A single arginine near the start of the target chain is the most distinctive feature of this site, because it brings a full positive charge to a surface made largely of oily and aromatic side chains. The target is the Coil containing protein from an unclassified member of the Caudoviricetes, possibly only one domain of it, and the binder is a minibinder of 91 residues. All structures here were computed, and the effect of each change on binding was likewise judged by computation, not by experiment.

The target sequence was: MDRKEFEEKYVDEISELSENLYNTYCATVYKPHNLDYPEWGYLDINTGNLFWETAVSLYMQEASYLRSFDEN

The starting binder sequence was: MRRRRRRARRLIRLRLRLFIKRVLVQLFEVLSKFPPDKALEKLREYAKLFREYDEKAFEILKSDKSDEEKLREIEEAMEELERKFDEVEEE

Co-folded model of the target and the binder:
């Protein structure tokens, strides 16, 4: 399964992780300084893609635990 | 023989899971040191490096090497990633 196929198969899980990563990032770098930040749904595409790509990489490592890519 | 294979595979899974947790904690600790725009640039560098590691780890897991060699090579890749993260953290 290549990366594109993986993204399509797990789009819901990756989307949830992406949003959670963004919320954690905001809680880390914006909230402590009382800075305003856009909600996930209004995020520009370049920033949204960054969290998406990070989530894909993290989730692929998780999937390696749960799925055998080479059974025997 | 089967006991060695099961132990090595269990260690690989444990190592990967623990590494992901450590990486996330380390990432956000680093990001907290920077203003938002700089932190986003650091995250971009981090994501690129982690993707390279992820691809390497996947190739190791798919290889015909013994599970013991796979574990050793994955641990080496993890150490390499951590060194690169330290470089990103420094600026």

In the starting model, the target's arginine, Arg3, formed a salt bridge with the binder's Asp54 and also lay close to the binder's Arg51, a like charge that was itself paired with the target's Glu53. Elsewhere the contacts were mostly greasy. Helix 1 of the binder placed Leu16 against Tyr65, Ile20 and Leu24 against Leu58, and Phe28 against Leu21, Thr24 and Tyr25. Helix 2 placed Leu40 and Leu43 over Leu50 and Phe51. This design was the first reference; each substitution was made on the reference of the moment, which changed only when a trial improved on it.

Trial 1 tested valine in place of Arg15, in helix 1 of the binder. The substitution was predicted to leave binding essentially unchanged, so the reference stood. Neither arginine nor valine held a lasting contact with the target, which probably explains the indifference. The binder's Ile20 lost its contact with Leu58, without visible cost.

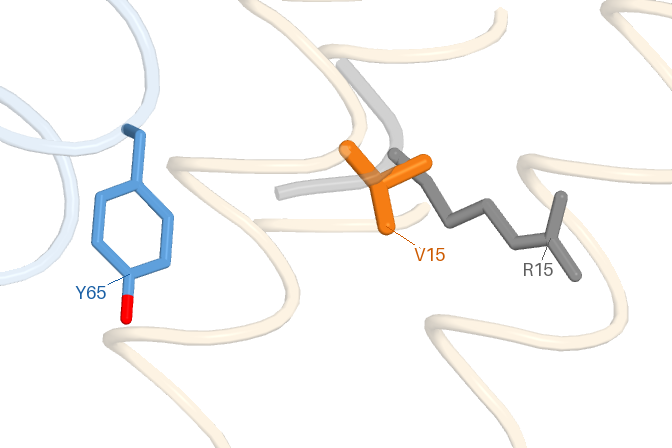
Valine in place of the binder's Arg15, with the target's Tyr65 nearby; the old side chain is gray, the new one orange and the target's residues blue. Throughout, dashed lines are the polar contacts of just the one model drawn; the description keeps to bonds found in a majority of the models.

Trial 2 placed phenylalanine in place of Leu40, in helix 2. Predicted binding stayed about level, and the reference was kept. Leu40 had touched the target's Tyr25, Thr47, Leu50 and Phe51. Phe40 kept Thr47 and Leu50, while its backbone hydrogen-bonded to Tyr25, and the binder's Leu31 and Leu43 now reached Tyr25 as well. One oily side chain had replaced another, and the gains and losses may simply have balanced.

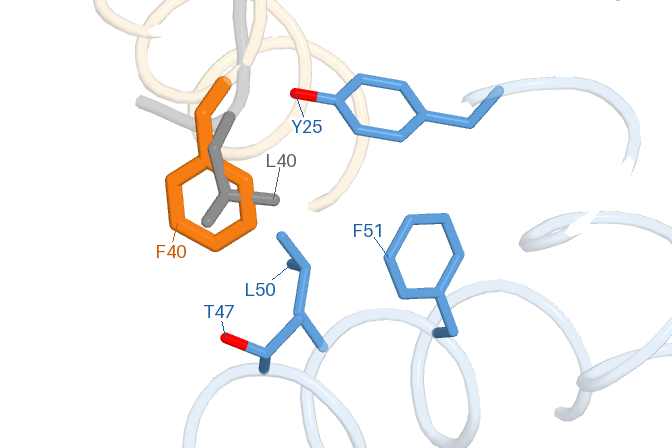
Phenylalanine in place of the binder's Leu40, beside the target's Tyr25, Thr47, Leu50 and Phe51.

Trial 3 put tyrosine in place of Asp54, in helix 2. This was predicted to weaken binding, and the reference did not change. Asp54 had paired with the target's Arg3 and hydrogen-bonded to Gln61; Tyr54 instead lay against Met60 and Gln61, and the binder's Arg51 lost its packing on Arg3. The bulk of tyrosine may have been poorly suited to this spot, although the lost charge could not be separated from it here.

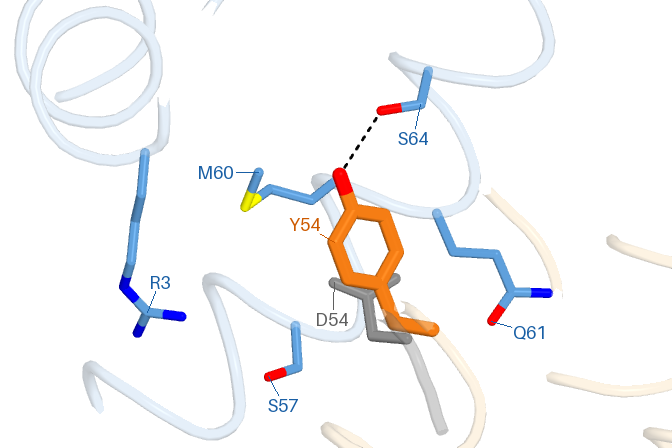
Tyrosine in place of the binder's Asp54, near the target's Arg3, Ser57, Met60, Gln61 and Ser64.

Trial 4 combined phenylalanine in place of Leu16, asparagine in place of Phe28, aspartate in place of Arg51 and tyrosine in place of Ala57. Together they were predicted to weaken binding severely, and none was kept. In the reference, Leu16 covered Tyr65, Phe28 sat among Leu21, Thr24 and Tyr25, Arg51 paired with Glu53, and Ala57 only grazed Gln61. The new complex was not modelled reliably enough to read its contacts. Polar asparagine at an oily site and a negative charge near Glu53 are both plausible causes, but the trial could not divide the blame.

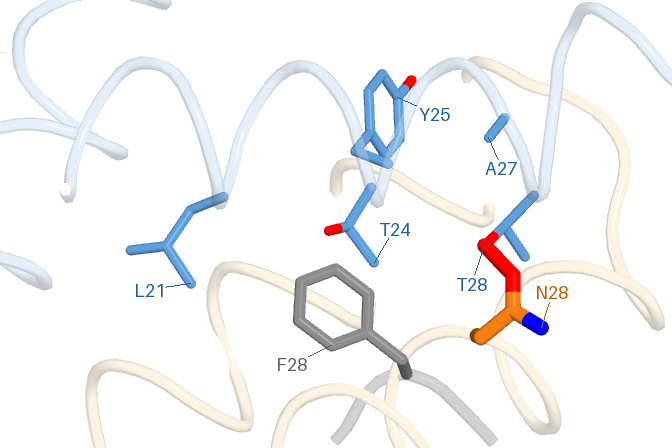
Asparagine in place of the binder's Phe28, one of this trial's substitutions, by the target's Leu21, Thr24, Tyr25, Ala27 and Thr28.

Trial 5 brought together glutamine in place of Ile20, histidine in place of Phe34, methionine in place of Phe50 and glutamine in place of Arg51. A large loss of binding was predicted, and the reference remained. Ile20 had packed on the target's Leu58 and Gln61, Phe50 on Ser57 and Leu58, and Arg51 had bridged to Glu53; Phe34, in the loop between the helices, made only slight contact with Val29. Again the model gave no dependable placement. Exchanging oily side chains for polar ones may have contributed, though no single substitution can be held responsible.

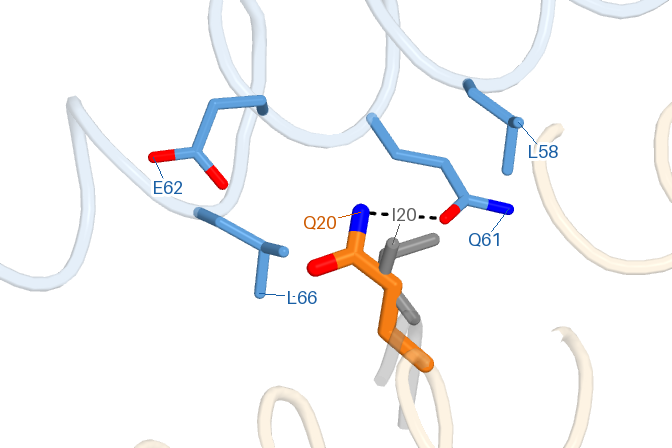
Glutamine in place of the binder's Ile20, one of this trial's substitutions, near the target's Leu58, Gln61, Glu62 and Leu66.

Trial 6 tested leucine in place of Phe50, in helix 2. It was predicted to strengthen binding, and Leu50 was carried into the new reference. Phe50 had packed on the target's Ser57 and Leu58, whereas Leu50 made only light contact with Thr54 and Ser57. Contacts at this position therefore do not explain the gain; a smaller side chain may have let the surroundings settle better. Nearby, the binder's Asp54 gained packing on Met60.

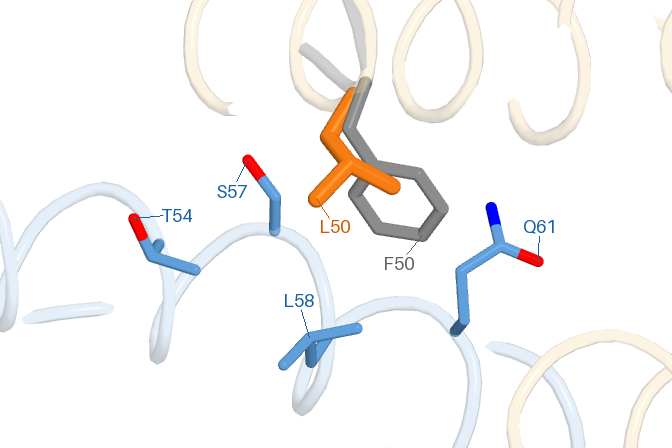
Leucine in place of the binder's Phe50, facing the target's Thr54, Ser57, Leu58 and Gln61.

Trial 7 returned to position 54, with serine in place of Asp54. Binding was predicted to become stronger, and Ser54 joined Leu50 in the reference. The aspartate had held a salt bridge to the target's Arg3, a hydrogen bond to Gln61 and packing on Ser57 and Met60; the serine kept only Ser57. The contact list shows losses alone, so it does not account for the improvement. Serine's small size is a possible reason, and one consistent with the poor showing of tyrosine.

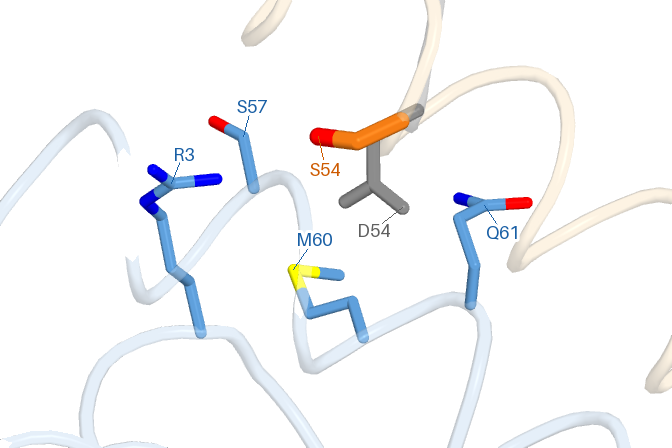
Serine in place of the binder's Asp54, with the target's Arg3, Ser57, Met60 and Gln61.

Trial 8 joined tyrosine in place of Arg9, isoleucine in place of Leu43, serine in place of Leu50 and alanine in place of Glu55. The set was predicted to weaken binding by a wide margin and was dropped. In the reference, Arg9 lay against the target's Phe69 and Glu71, Leu43 against Leu50 and Phe51, and Glu55 formed a salt bridge with Arg3, while the binder's Leu50 made light contact. No trustworthy pose was available for the new side chains. Alanine could not have kept the charge pairing with Arg3, but its share of the loss is unknown.

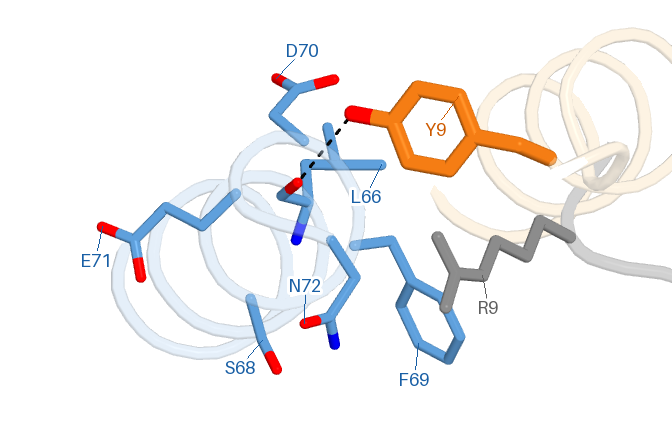
Tyrosine in place of the binder's Arg9, one of this trial's substitutions, near the target's Leu66, Ser68, Phe69, Asp70, Glu71 and Asn72.

Trial 9 tested lysine in place of Arg51, in helix 2. Predicted binding was about equal, so Arg51 stayed. Both side chains packed on the target's Arg3 despite the like charge, but only arginine formed the salt bridge with Glu53. That bridge seems to have contributed little, perhaps because lysine preserved the positive charge.

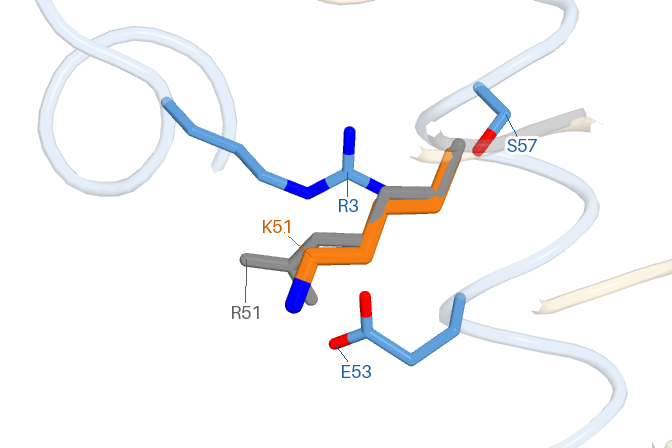
Lysine in place of the binder's Arg51, beside the target's Arg3, Glu53 and Ser57.

Trial 10 placed aspartate in place of Glu55, also in helix 2. No real change in binding was predicted, and Glu55 was retained. Either acid formed a salt bridge with the target's Arg3, which is the likely reason the shorter one served as well. The binder's Leu40 lost its contact with Thr47.

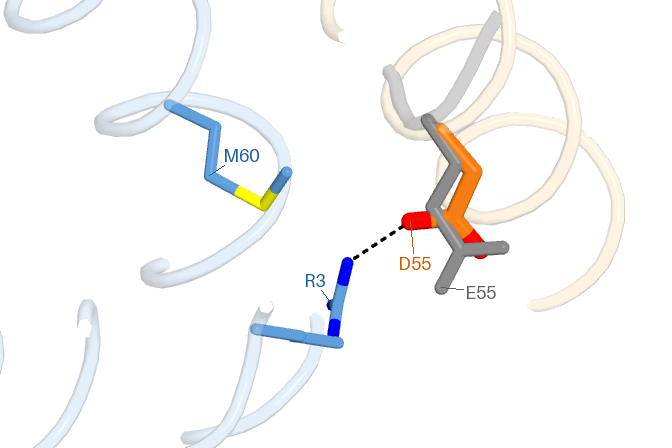
Aspartate in place of the binder's Glu55, near the target's Arg3 and Met60.

Trial 11 put tryptophan in place of Phe58, further along helix 2. The two versions were predicted to bind about equally well, and the reference was unaltered. Phe58 had packed on the target's Met60 and Ser64; Trp58 kept both and added Met1. The extra contact brought no predicted gain, perhaps because the smaller aromatic ring already covered what mattered.

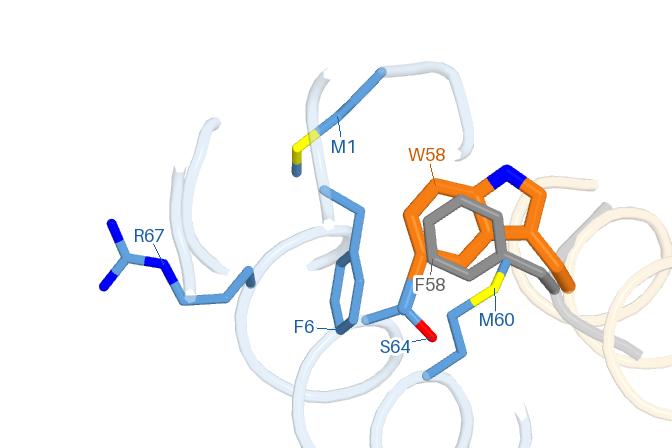
Tryptophan in place of the binder's Phe58, around the target's Met1, Phe6, Met60, Ser64 and Arg67.

Trial 12 tested methionine in place of Leu16, in helix 1. Binding was predicted to hold steady, and Leu16 remained. Contact moved from the target's Tyr65 to Leu66, while the binder's Leu61 gained Phe69 and its Phe58 lost Ser64. Both side chains are oily and flexible, which may be why the shift cost nothing.

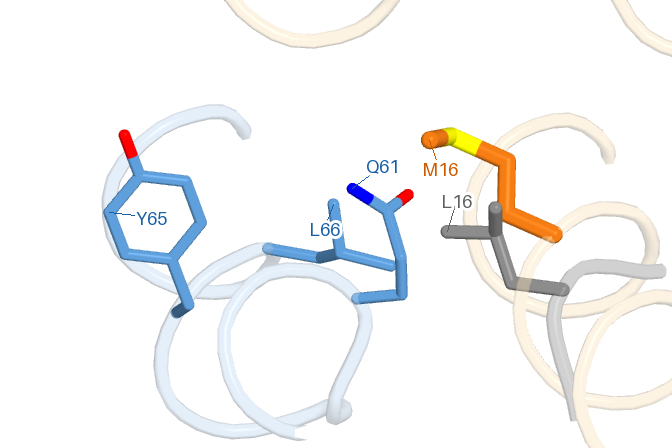
Methionine in place of the binder's Leu16, near the target's Gln61, Tyr65 and Leu66.

Trial 13 placed phenylalanine in place of Tyr53, in helix 2. The prediction was again a near tie, and Tyr53 was kept. Both rings packed on the target's Gln61, so the hydroxyl group appears to have added little in this setting. The binder's Leu40 lost Thr47.

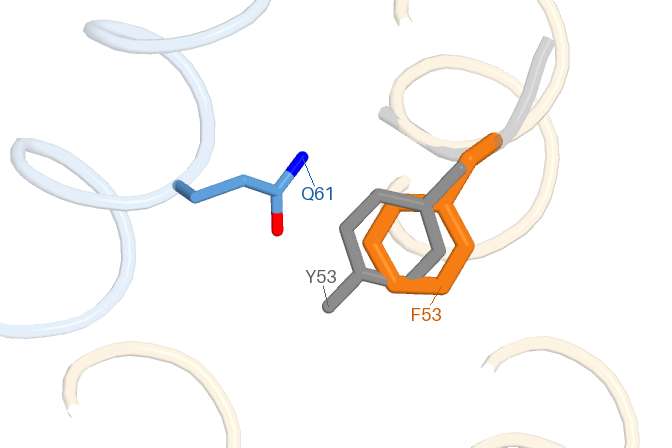
Phenylalanine in place of the binder's Tyr53, against the target's Gln61.

Trial 14 put phenylalanine in place of Leu24, in helix 1. This substitution alone was predicted to weaken binding drastically, and it was discarded. Leu24 had packed on the target's Leu58; Phe24 touched Leu21 instead. The larger ring probably did not fit where leucine had.

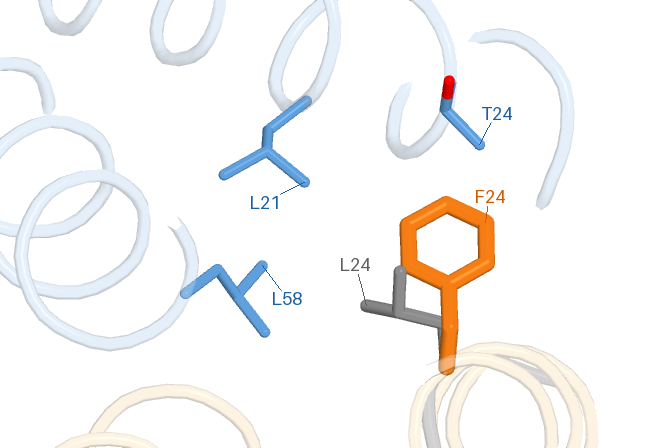
Phenylalanine in place of the binder's Leu24, among the target's Leu21, Thr24 and Leu58.

Trial 15 combined proline in place of Arg13, isoleucine in place of Leu16, phenylalanine in place of Leu40 and phenylalanine in place of Leu43. The group was predicted to strengthen binding, and all four entered the reference beside Leu50 and Ser54. Pro13 kept Tyr65 but lost Phe69, and Ile16 exchanged Tyr65 for Gln61. Phe40 repeated its earlier contacts, with a backbone hydrogen bond to Tyr25. Phe43 held the target's Leu50 and Phe51 and added Tyr25 and Thr54, while the binder's Leu31 also reached Tyr25. Greater aromatic cover around Tyr25 may have helped, but the gain belongs to the set; Phe40 alone had made no difference in an earlier reference.

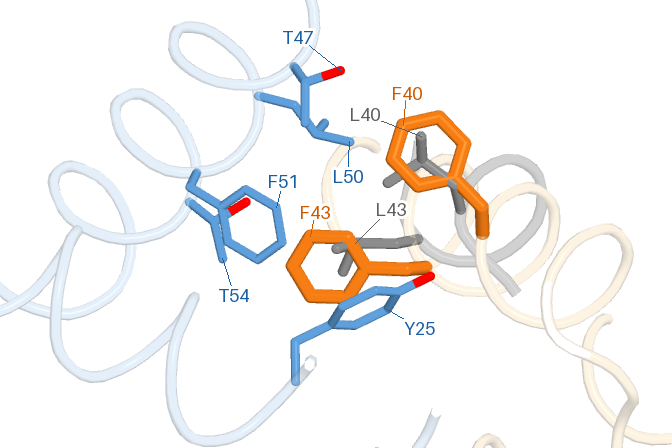
Phenylalanine in place of the binder's Leu40 and Leu43, beside the target's Tyr25, Thr47, Leu50, Phe51 and Thr54.

Trial 16 joined arginine in place of Pro13, glutamate in place of Leu24, tyrosine in place of Leu31 and glutamate in place of Pro36. The combination was predicted to weaken binding heavily, and the reference held. Arg13 still met Tyr65, and Tyr31 touched Val29 as well as Tyr25. Glu24, however, lost Leu58, and Glu36 kept Tyr30, with a hydrogen bond, but gave up Val29 and His33. Placing charged groups at oily contacts is a likely cause, though the four effects were not separated.

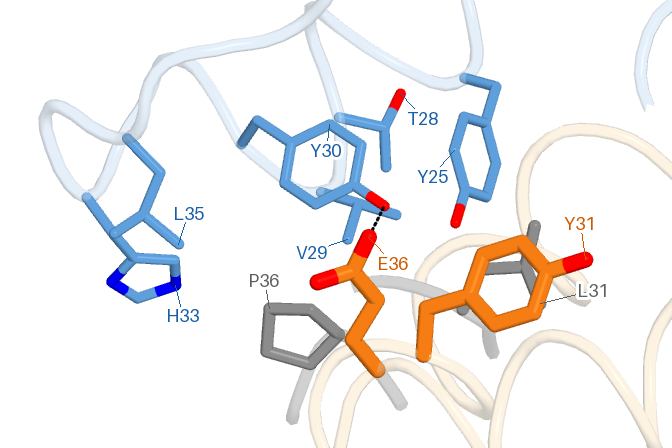
Glutamate in place of the binder's Pro36 and tyrosine in place of Leu31, near the target's Tyr25, Thr28, Val29, Tyr30, His33 and Leu35.

Trial 17 tested tryptophan in place of Phe58 once more, now in the newer reference. Predicted binding was again about the same, and Phe58 was kept. Trp58 packed on the target's Met60 and Ser64, and its side chain hydrogen-bonded to the backbone of Met1, but the binder's Ile20 lost Leu58. Those changes may have offset one another.

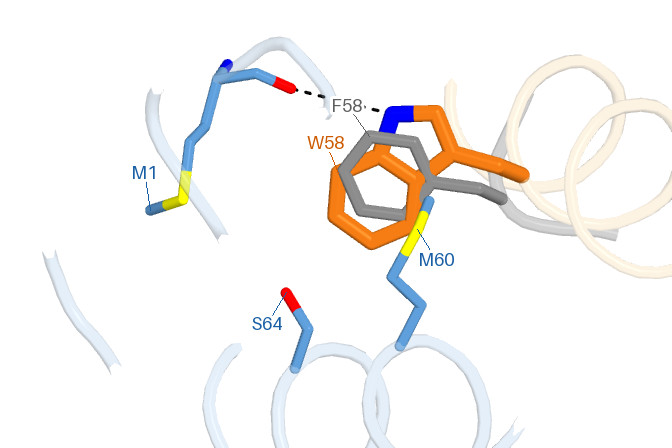
Tryptophan in place of the binder's Phe58, with the target's Met1, Met60 and Ser64.

The best design overall was therefore the one set in trial 15, carrying Pro13, Ile16, Phe40, Phe43, Leu50 and Ser54. It was predicted to bind far more strongly than the starting design, and its interface was modelled with confidence.

The final binder sequence was: MRRRRRRARRLIPLRIRLFIKRVLVQLFEVLSKFPPDKAFEKFREYAKLLREYSEKAFEILKSDKSDEEKLREIEEAMEELERKFDEVEEE

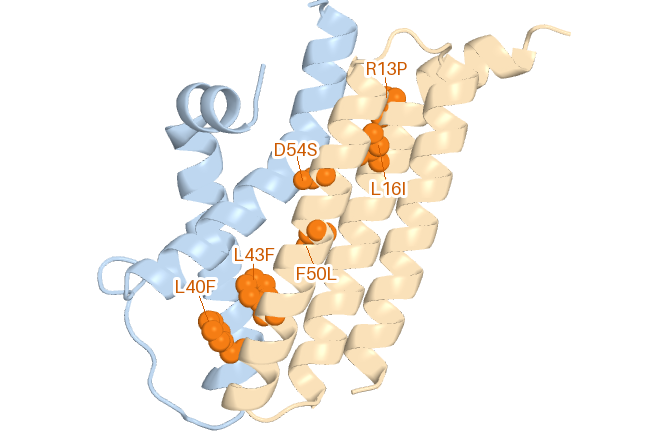
The whole final complex, with the target in pale blue, the binder in pale orange and the side chains that differ from the start as orange spheres.

Taken together, the predictions favored a binder that covers this target with two helices of mainly oily side chains. In helix 1, position 24 called for leucine against Leu58: phenylalanine alone was very costly, and glutamate appeared in a combination that failed. Position 16 accepted leucine or methionine, and isoleucine within a successful set. Ile20, Phe28 and Leu31 are best left oily, although their replacements were tried only in groups. In helix 2, positions 40 and 43 suited large oily side chains near Tyr25, Leu50 and Phe51, with phenylalanine at both in the best design. Pro36 packed on Val29, Tyr30 and His33, and glutamate there is a doubtful choice.

Size mattered as much as oiliness. Leucine was favored over phenylalanine at position 50, and small serine over aspartate or bulky tyrosine at position 54. An aromatic residue served at positions 53 and 58, where the exact ring made little difference. Near Arg3, an acid at position 55 kept a salt bridge whether it was aspartate or glutamate, and position 51 accepted either arginine or lysine. The clearest things to avoid were extra bulk at positions 24 and 54; polar or charged replacements within the oily contacts are a further, less certain risk, since they were judged only in combination.